# Supplementary Note: Side-Chain Substitutions in a Nanobody Directed at a SirA Family Protein

Target, a SirA family protein from Azospirillum (possibly one domain of it): MSDHPLDTKGLQCPLPVLRARKAMKAIAVGDTLTVEATDPGSRKDFPAFCDATGNRLLSVEEVGGVLRFVIERLV

Starting nanobody, with both chains numbered sequentially as shown: QVQLVESGGGLVQSGDSLRLSCTASGRISDLDEMGWYRQAPGKRRELVADIYRTVPMDYADSVKGRFTISRDNTKDTVYLQMNSLKPEDTAVYYCNAVIAKYFLEYWGKGTQVTVSS

Here is the predicted structure of the unmutated complex.
């Protein structure tokens, strides 16, 4: 299991999820993707993305206006 | 339903250029992102280039400076201009399109590009 960072700060919906979709294809099953985002729409988009794609949202955290999502690739 | 039809592939020599086209049809409003992937025998399908609306987003490192993606939203067509082709570019090239609102992804059937030395 490895963790892979993805920076989407400053990008607006739907760009953070579109970048995460591509990054998920480049990592191995069982790896995690840690996404940083500043667009508030990301709070709804990443859970929906994980549900629609069958991947697991492990955590959501916000520090100083930056949202951080940890997603496990399951498929 | 969205259907993607690729064209422009073929057999060329090293150093030549090709232009690939992909036209989307069907329920094509809200296509946010389109792009090109390629798969060589025995390798994983890899992203070549993608474009969000009409703004190019990413290129594979191996094609930067040689390939250019562009899109005509009025025709729902994405293009890949491939210059200075190398034998390493030999692959089936697949068109990809995404409706982000519903997380829907579509693929074309692919077009073969073969670059001989």
């Amino acid at each position: 299991m490895s963790d892979h960072p993805l920076d989407t700060k400053g990008l607006q919906c739907p760009l953070p999820v579109l970048r995460a979709r591509k990054a998920m294809k480049a990592i191995a099953v069982g790896d995690t993707l840690t996404v940083e985002a500043t667009d508030p729409g990301s709070r709804k988009d990443f859970p929906a993305f994980c549900d629609a794609t069958g991947n697991r949202l492990l955590s959501v955290e916000e520090v100083g206006g930056v949202l951080r999502f940890v997603i496990e690739r399951l498929v | 339903q969205v259907q993607l039809v690729e064209s422009g592939g073929g057999l060329v020599q090293s150093g030549d250029s090709l232009r690939l086209s992909c036209t989307a049809s069907g329920r094509i409003s809200d296509l946010d992102e389109m792009g090109w992937y390629r798969q060589a025998p025995g390798k994983r399908r890899e992203l070549v280039a993608d474009i969000y609306r009409t703004v190019p987003m990413d290129y594979a490192d191996s094609v930067k400076g040689r390939f250019t993606i562009s899109r005509d939203n009025t025709k729902d067509t994405v293009y890949l201009q491939m210059n200075s082709l190398k034998p390493e570019d030999t692959a089936v090239y697949y068109c990809n399109a995404v409706i982000a609102k519903y997380f829907l992804e579509y693929w074309g059937k692919g077009t073969q590009v073969t670059v001989s030395s």

All structures and all effects of substitutions given here are computed, inferred from how a structure prediction model rates each interface; none has been measured.

## 1. Positions 50 and 103

The first design changes D to S at position 50 and F to P at position 103. In the template, D50, in CDR2, packs against target K22 and forms a salt bridge with it. F103, in CDR3, packs against target V17, A48, F49 and A52.

The variant with S50 and P103 binds the target worse, probably, by this prediction, and the template is kept. The model gives no reliable placement for the new side chains, so their contacts cannot be read. One plausible reason is that serine has no charge to offer K22 and proline has no aromatic ring to set against the nonpolar target residues.

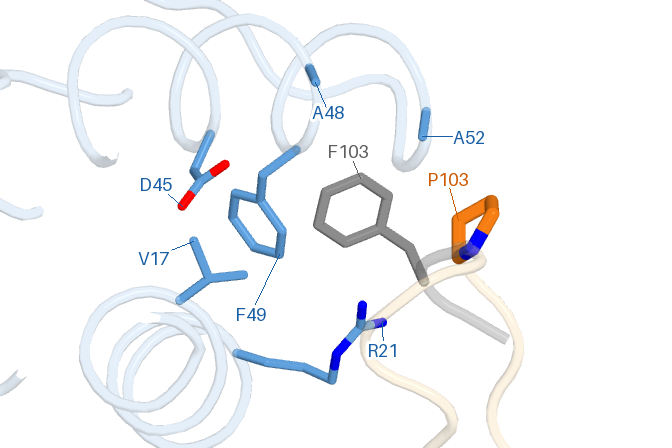
Close-up of F to P at position 103, with the old side chain in gray, the new one in orange, and target residues V17, R21, D45, A48, F49 and A52 in blue. Here and below, any dashes link polar atoms that lie close in one sampled model; the discussion ignores those that don't recur across predictions.

## 2. Positions 100 and 105

This design changes A to F at position 100 and E to Y at position 105, both in CDR3. In the template, A100 packs against target P14 and L18, while E105 forms salt bridges with target R21 and K25.

For the variant with F100 and Y105, predicted affinity relative to the template falls, and neither substitution is carried forward. The pose is again too uncertain to show what the new residues touch. Tyrosine cannot replace the negative charge that glutamate holds against two basic residues, which may account for some of the loss; the effect of F100 alone is unknown.

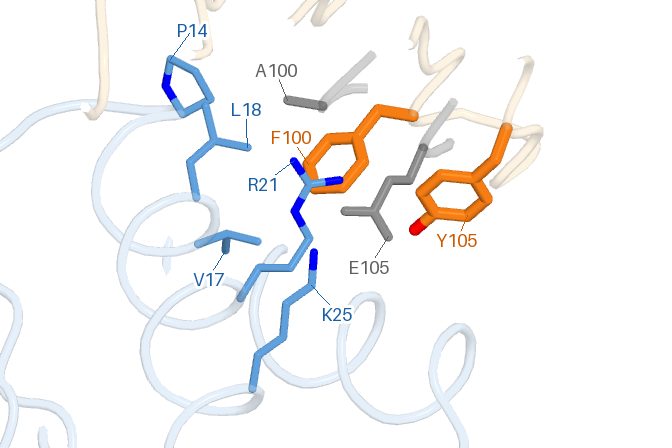
Close-up of A to F at position 100 and E to Y at position 105, with target residues P14, V17, L18, R21 and K25.

## 3. Positions 50, 52, 57 and 100

Four substitutions are combined: D to S at position 50, Y to R at position 52 and M to D at position 57, all in CDR2, and A to K at position 100 in CDR3. D50 pairs with target K22. Y52 packs against target P14, L15 and L18. M57 makes only slight contact with target L15 and R19, and A100 packs against target P14 and L18.

The likely effect of the four changes together is that predicted binding gets weaker, so the template stands. No dependable new contacts can be described. R52 and K100 add positive charge near a target surface that already presents R19, R21 and K22, and S50 removes a negative one. Repulsion is therefore a reasonable inference, although D57 shifts the charge the other way.

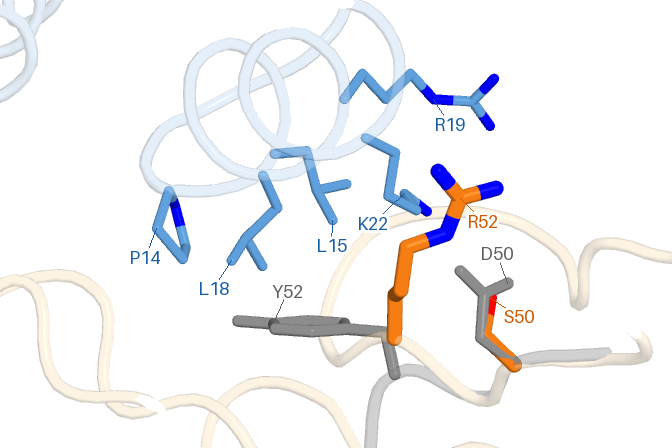
Close-up of Y to R at position 52 and D to S at position 50, laid onto the earlier design's pose, with target residues P14, L15, L18, R19 and K22.

## 4. Positions 98 and 100

Here V becomes M at position 98 and A becomes Y at position 100, both in CDR3. V98 lies only lightly against target L18 and R21. A100 packs against target P14 and L18.

The variant with M98 and Y100 binds the target better, probably, according to the model, and both substitutions enter the template. M98 now packs against target R21. Y100 packs against target P14, V17 and D45 and hydrogen-bonds to D45. Elsewhere, binder Y37, L47 and M57 gain packing on target K25, K22 and L15 respectively, while Y52 loses its packing on L15. Tyrosine's combination of an aromatic ring and a polar hydroxyl may suit this mixed surface, but the pair was changed together and the credit cannot be divided.

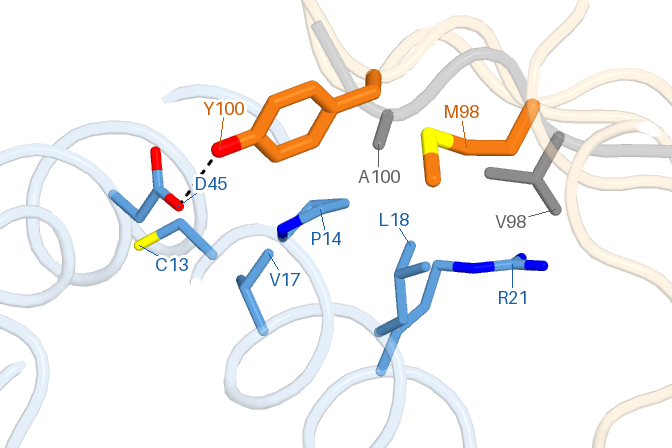
Close-up of A to Y at position 100 and V to M at position 98, with target residues C13, P14, V17, L18, R21 and D45.

## 5. Positions 96 and 100

This design changes N to K at position 96 and Y to F at position 100, both in CDR3. N96 hydrogen-bonds to target R21. Y100 packs against target P14, V17 and D45 and hydrogen-bonds to D45.

For the variant with K96 and F100, predicted affinity relative to the template falls steeply, and the template is unchanged. The new side chains have no trustworthy placement. Phenylalanine keeps the ring but lacks the hydroxyl, and K96 brings a positive charge towards R21; either could contribute.

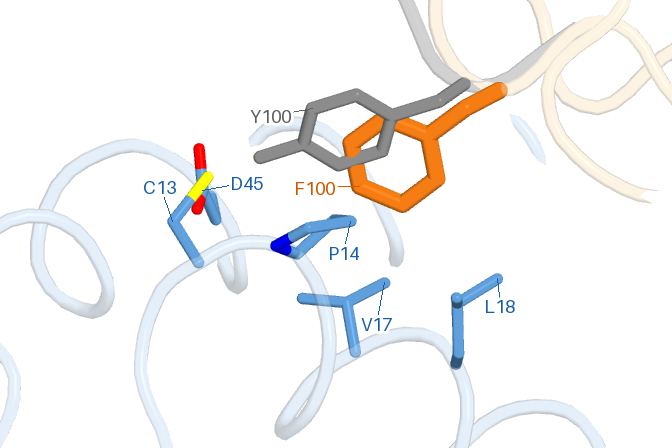
Close-up of Y to F at position 100, with target residues C13, P14, V17, L18 and D45.

## 6. Positions 52 and 103

The substitutions are Y to R at position 52 in CDR2 and F to W at position 103 in CDR3. Y52 packs against target P14 and L18, and F103 against target V17, A48, F49 and A52.

The likely effect of this pair is that predicted binding gets much weaker, and neither change is kept. The model does not settle on a pose from which contacts could be read. Tryptophan is still aromatic but larger than phenylalanine, so it may fit poorly, while R52 swaps a ring for a positive charge near basic target residues.

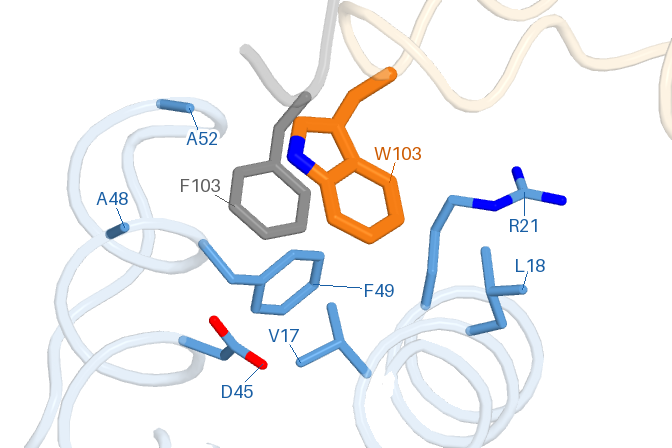
Close-up of F to W at position 103, with target residues V17, L18, R21, D45, A48, F49 and A52.

## 7. Positions 58 and 103

D becomes R at position 58 in CDR2, and F becomes L at position 103 in CDR3. D58 forms salt bridges with target R19 and K22; F103 packs against target V17, A48, F49 and A52.

The variant with R58 and L103 binds the target much worse, probably, in this prediction, and the template remains as it was. The new contacts are unresolved. Reversing the charge at position 58 would set arginine against the basic residues that aspartate had paired with, a likely source of repulsion.

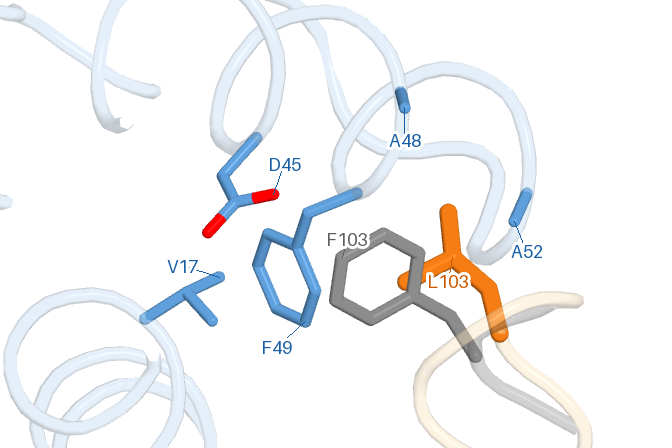
Close-up of F to L at position 103, laid onto the earlier design's pose, with target residues V17, D45, A48, F49 and A52.

## 8. Positions 100 and 103

Both substitutions fall in CDR3: Y to R at position 100 and F to M at position 103. Y100 packs against target P14, V17 and D45 and hydrogen-bonds to D45. F103 packs against target V17, A48, F49 and A52.

For the variant with R100 and M103, predicted affinity relative to the template falls by a large margin, and the template is retained. No new contact can be assigned with confidence. Arginine could in principle attract D45, yet any such gain does not rescue the design. Both changes remove an aromatic ring, which may matter more.

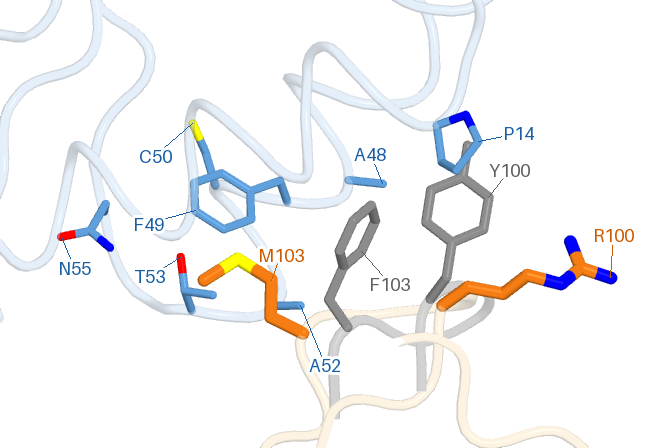
Close-up of Y to R at position 100 and F to M at position 103, laid onto the earlier design's pose, with target residues P14, A48, F49, C50, A52, T53 and N55.

## 9. Positions 100, 102, 103 and 105

Four CDR3 residues change: Y to D at position 100, Y to L at position 102, F to L at position 103 and E to T at position 105. Y100 packs against target P14, V17 and D45, with a hydrogen bond to D45. Y102 makes slight contact with target A52, F103 packs against target V17, A48, F49 and A52, and E105 forms salt bridges with target R21 and K25.

The likely effect of the set is that predicted binding gets far weaker, and none of it is adopted. The resulting pose is too doubtful to interpret in detail. Charge offers a simple explanation: D100 would face the like-charged D45, and T105 gives up the negative charge facing R21 and K25.

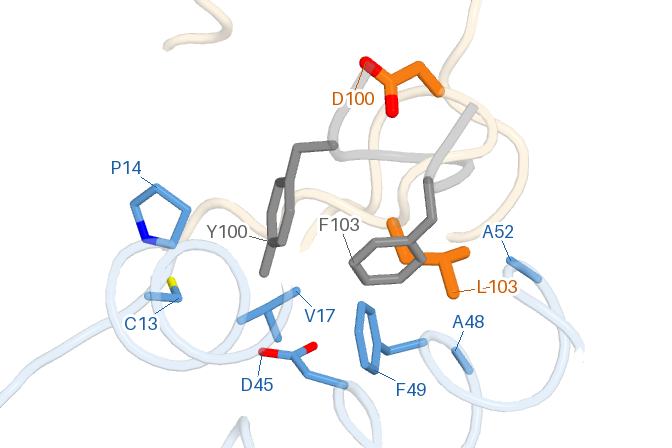
Close-up of F to L at position 103 and Y to D at position 100, with target residues C13, P14, V17, D45, A48, F49 and A52.

## 10. Positions 31, 57, 99 and 101

This design changes L to I at position 31 in CDR1, M to E at position 57 in CDR2, and I to T at position 99 and K to A at position 101 in CDR3. M57 packs against target L15. The other three residues have no steady contact with the target.

The variant with all four substitutions binds the target better, probably, as modelled, and all four join the template. E57 forms salt bridges with target R19 and K22, a natural match of opposite charges. T99 lies lightly against target L18, while I31 and A101 still touch nothing steadily. Elsewhere, Y52 regains packing on target L15, Y100 adds C13, and the backbone of F103 hydrogen-bonds to target R21. Against this, E33 loses its packing on L18 and its salt bridge with R21, and L47 loses its packing on K22. E57 is the clearest new interaction, but its share of the gain is not isolated.

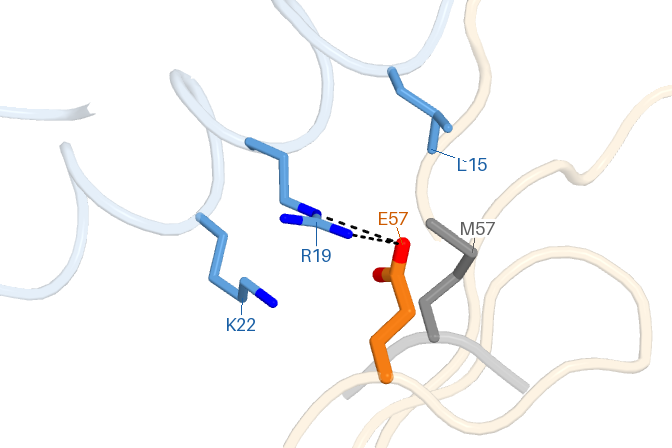
Close-up of M to E at position 57, with target residues L15, R19 and K22.

## 11. Positions 57 and 96

The substitutions are E to A at position 57 in CDR2 and N to Y at position 96 in CDR3. E57 forms salt bridges with target R19 and K22, and N96 touches target K25 only slightly.

For the variant with A57 and Y96, predicted affinity relative to the template falls sharply, so E57 and N96 stay. The new side chains are not reliably placed. Alanine cannot pair with R19 or K22, which is consistent with the loss, though the bulkier Y96 may also contribute.

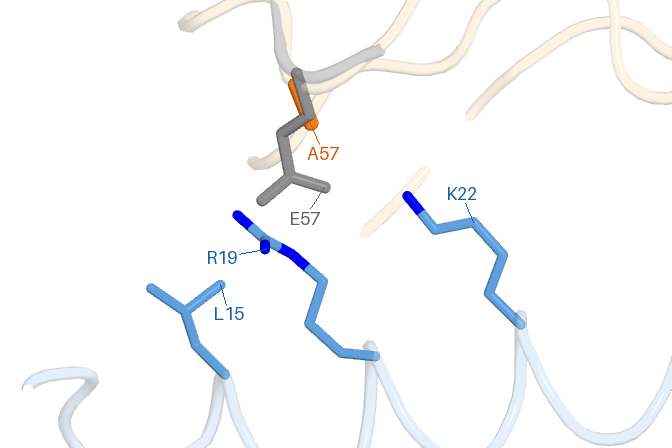
Close-up of E to A at position 57, laid onto the earlier design's pose, with target residues L15, R19 and K22.

## 12. Positions 103 and 104

In CDR3, F becomes L at position 103 and L becomes R at position 104. F103 packs against target V17, A48, F49 and A52, and its backbone hydrogen-bonds to target R21. L104 makes slight contact with R21.

The likely effect of these neighbouring changes is that predicted binding gets much weaker, and the template is unaltered. The pose leaves the new contacts undefined. R104 would bring a second positive charge close to R21, and L103 lacks the aromatic ring; the two effects cannot be separated.

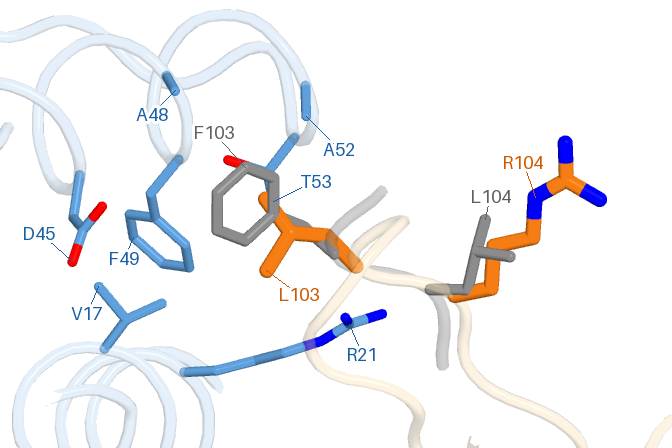
Close-up of F to L at position 103 and L to R at position 104, with target residues V17, R21, D45, A48, F49, A52 and T53.

## 13. Positions 98, 99, 100 and 101

This design restores four starting residues in CDR3: M to V at position 98, T to I at position 99, Y to A at position 100 and A to K at position 101. M98 packs against target R21, and T99 lightly touches target L18. Y100 packs against target C13, P14, V17 and D45 and hydrogen-bonds to D45. A101 has no steady contact.

The variant with the restored residues binds the target worse, probably, by the model's estimate, and the template keeps its existing residues. This time the contacts are readable. V98 packs against target L18 and R21, but A100 reaches only P14 and L18, while I99 and K101 touch nothing steadily. E33 regains a salt bridge with target R21, whereas the F103 backbone hydrogen bond to R21 and the W107 packing on K25 disappear. The small, nonpolar A100 cannot reproduce tyrosine's interaction with D45, a probable part of the loss.

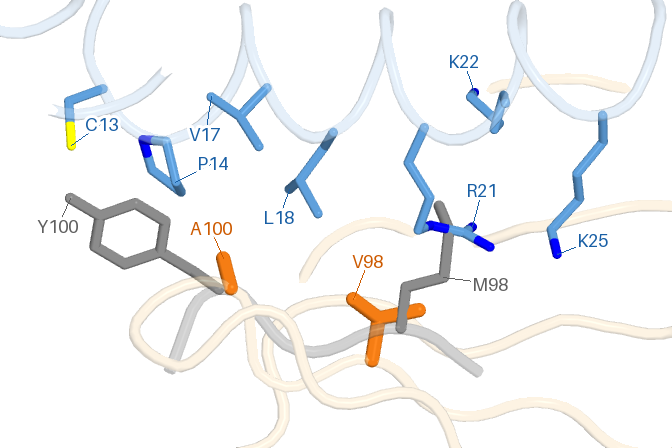
Close-up of Y to A at position 100 and M to V at position 98, with target residues C13, P14, V17, L18, R21, K22 and K25.

## 14. Positions 33 and 98

E becomes L at position 33 in CDR1, and M becomes D at position 98 in CDR3. E33 now makes only slight contact with target L18 and K22, and M98 packs against target R21.

For the variant with L33 and D98, predicted affinity relative to the template stays about level, and the substitutions are not carried forward. L33 still touches L18 lightly. D98 packs against R21 and adds a salt bridge with target K25. D32 and E57 gain packing on L18 and R19, and N96 hydrogen-bonds to K25, but D50 loses its packing on K22. The new charge pairing may be offset by losses elsewhere, though the contacts alone do not establish this.

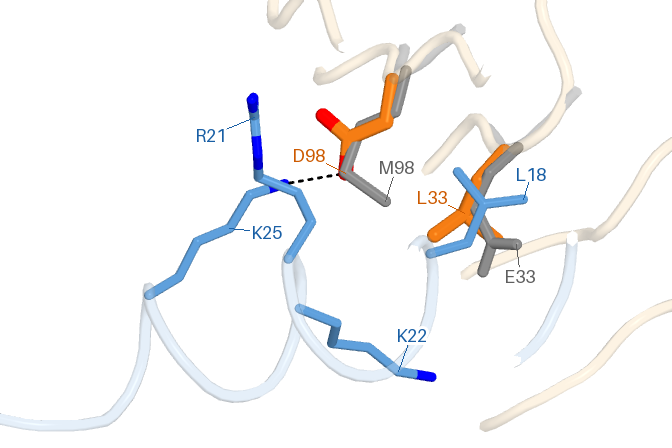
Close-up of M to D at position 98 and E to L at position 33, with target residues L18, R21, K22 and K25.

## 15. Positions 29 and 105

The substitutions are S to I at position 29 in CDR1 and E to D at position 105 in CDR3. S29 has no steady contact with the target. E105 packs against target K25 and forms a salt bridge with it.

The likely effect of this pair is that predicted binding gets stronger, and I29 and D105 enter the template. D105 keeps the salt bridge with K25 but not the packing, and I29 remains without steady contact. The backbone of T99 gains a hydrogen bond to target R21, while F103 loses its backbone hydrogen bond to R21 and its packing on A52. Aspartate preserves the useful charge on a shorter side chain, but the contacts do not explain why the prediction improves.

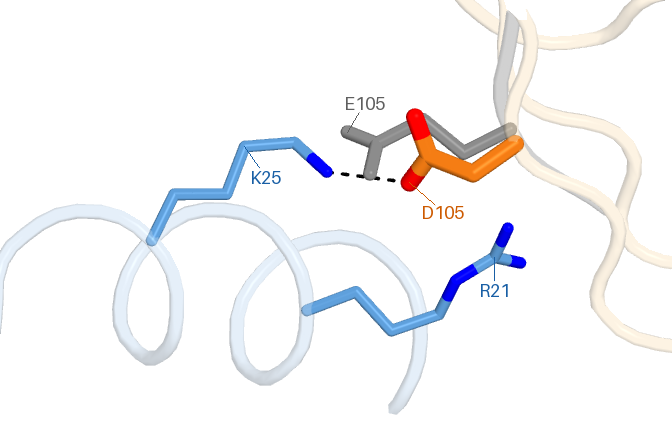
Close-up of E to D at position 105, with target residues R21 and K25.

## 16. Positions 32, 57, 103 and 104

This design changes D to Q at position 32 in CDR1, E to Y at position 57 in CDR2, and F to Y at position 103 and L to M at position 104 in CDR3. D32 lightly touches target L18. E57 forms salt bridges with target R19 and K22, F103 packs against target V17, A48 and F49, and the backbone of L104 hydrogen-bonds to target R21.

The variant with these four changes binds the target much worse, probably, as predicted, and the template is kept. No firm contacts emerge for the new residues. Y57 lacks the charge that answers R19 and K22, and Y103 would bring a polar hydroxyl to a largely nonpolar area; both are candidates for the loss.

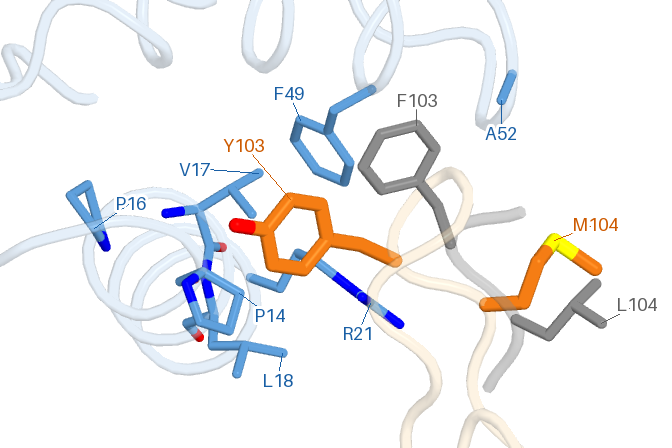
Close-up of F to Y at position 103 and L to M at position 104, laid onto the earlier design's pose, with target residues P14, P16, V17, L18, R21, F49 and A52.

## 17. Positions 52, 53, 98 and 100

Y becomes F at position 52 and R becomes F at position 53, both in CDR2; M becomes D at position 98 and Y becomes F at position 100, both in CDR3. Y52 packs against target P14, L15 and L18, and R53 has no steady contact. M98 packs against target L18 and R21. Y100 packs against target C13, P14, V17 and D45 and hydrogen-bonds to D45.

For the variant with these substitutions, predicted affinity relative to the template drops heavily, and none is retained. The new arrangement cannot be read with confidence. F100 has no hydroxyl with which to keep the hydrogen bond to D45, a plausible contributor among several.

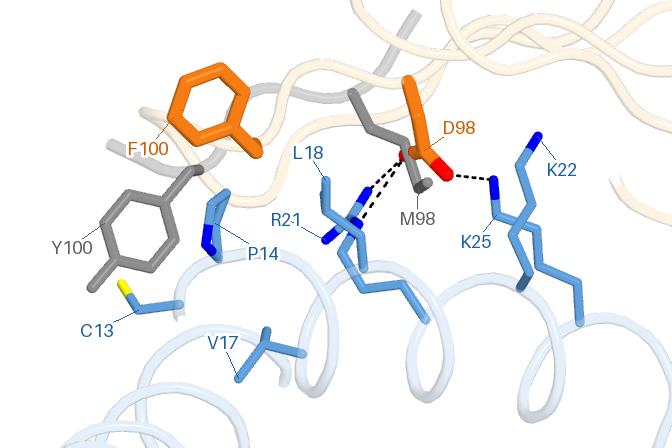
Close-up of Y to F at position 100 and M to D at position 98, with target residues C13, P14, V17, L18, R21, K22 and K25.

## Final design

The best design is the template that emerged from design 15. It carries I29, I31, E57, M98, T99, Y100, A101 and D105, and its predicted binding is far stronger than that of the starting nanobody.

Final nanobody: QVQLVESGGGLVQSGDSLRLSCTASGRIIDIDEMGWYRQAPGKRRELVADIYRTVPEDYADSVKGRFTISRDNTKDTVYLQMNSLKPEDTAVYYCNAMTYAYFLDYWGKGTQVTVSS

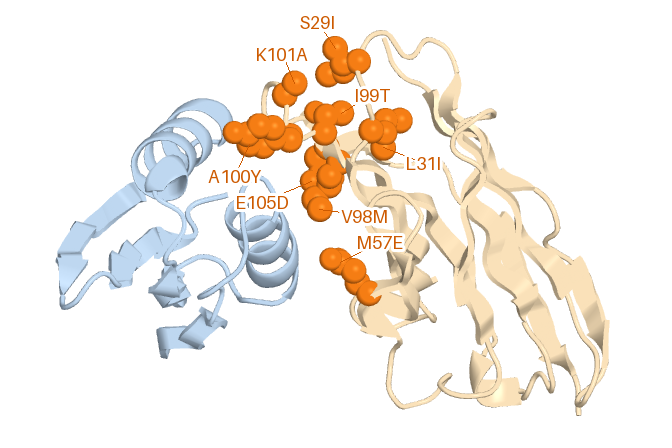
The whole final complex, with the target in pale blue, the binder in pale orange, and the side chains that differ from the start shown as orange spheres.

## What this target wants from a binder

The predictions favor a binder that sets negative charge against the target's basic residues and aromatic side chains against its less polar ones. In CDR2, D50, E57 and D58 answer target K22, with E57 also pairing with R19. Designs that neutralize or reverse these charges are all predicted to be weaker, though always with other changes present. Acidity alone is no guarantee, since D57 appeared in a losing combination. At position 105 an acidic residue is favored: D105 came with a gain, while tyrosine and threonine came with losses.

Position 100 favors tyrosine, which packs near target P14 and V17 and hydrogen-bonds to D45. Alanine, phenylalanine, lysine, arginine and aspartate all appeared in weaker designs. Position 103 favors phenylalanine against target V17, A48 and F49; proline, leucine, methionine, tryptophan and tyrosine all accompanied losses. At position 52, tyrosine packs on target P14, L15 and L18, and neither arginine nor phenylalanine appeared in a successful design. None of these replacements was tested alone, so the preferences are consistent rather than proven.

Position 98 is less settled. Methionine is present in the best design, but aspartate was about neutral in one pair and part of a heavy loss in another set. The main things to avoid are added positive charge near target R19, R21, K22 and K25, and loss of the aromatic residues at positions 100 and 103. Some gains also arrived with residues that touch nothing steadily, such as I29, and their role remains open.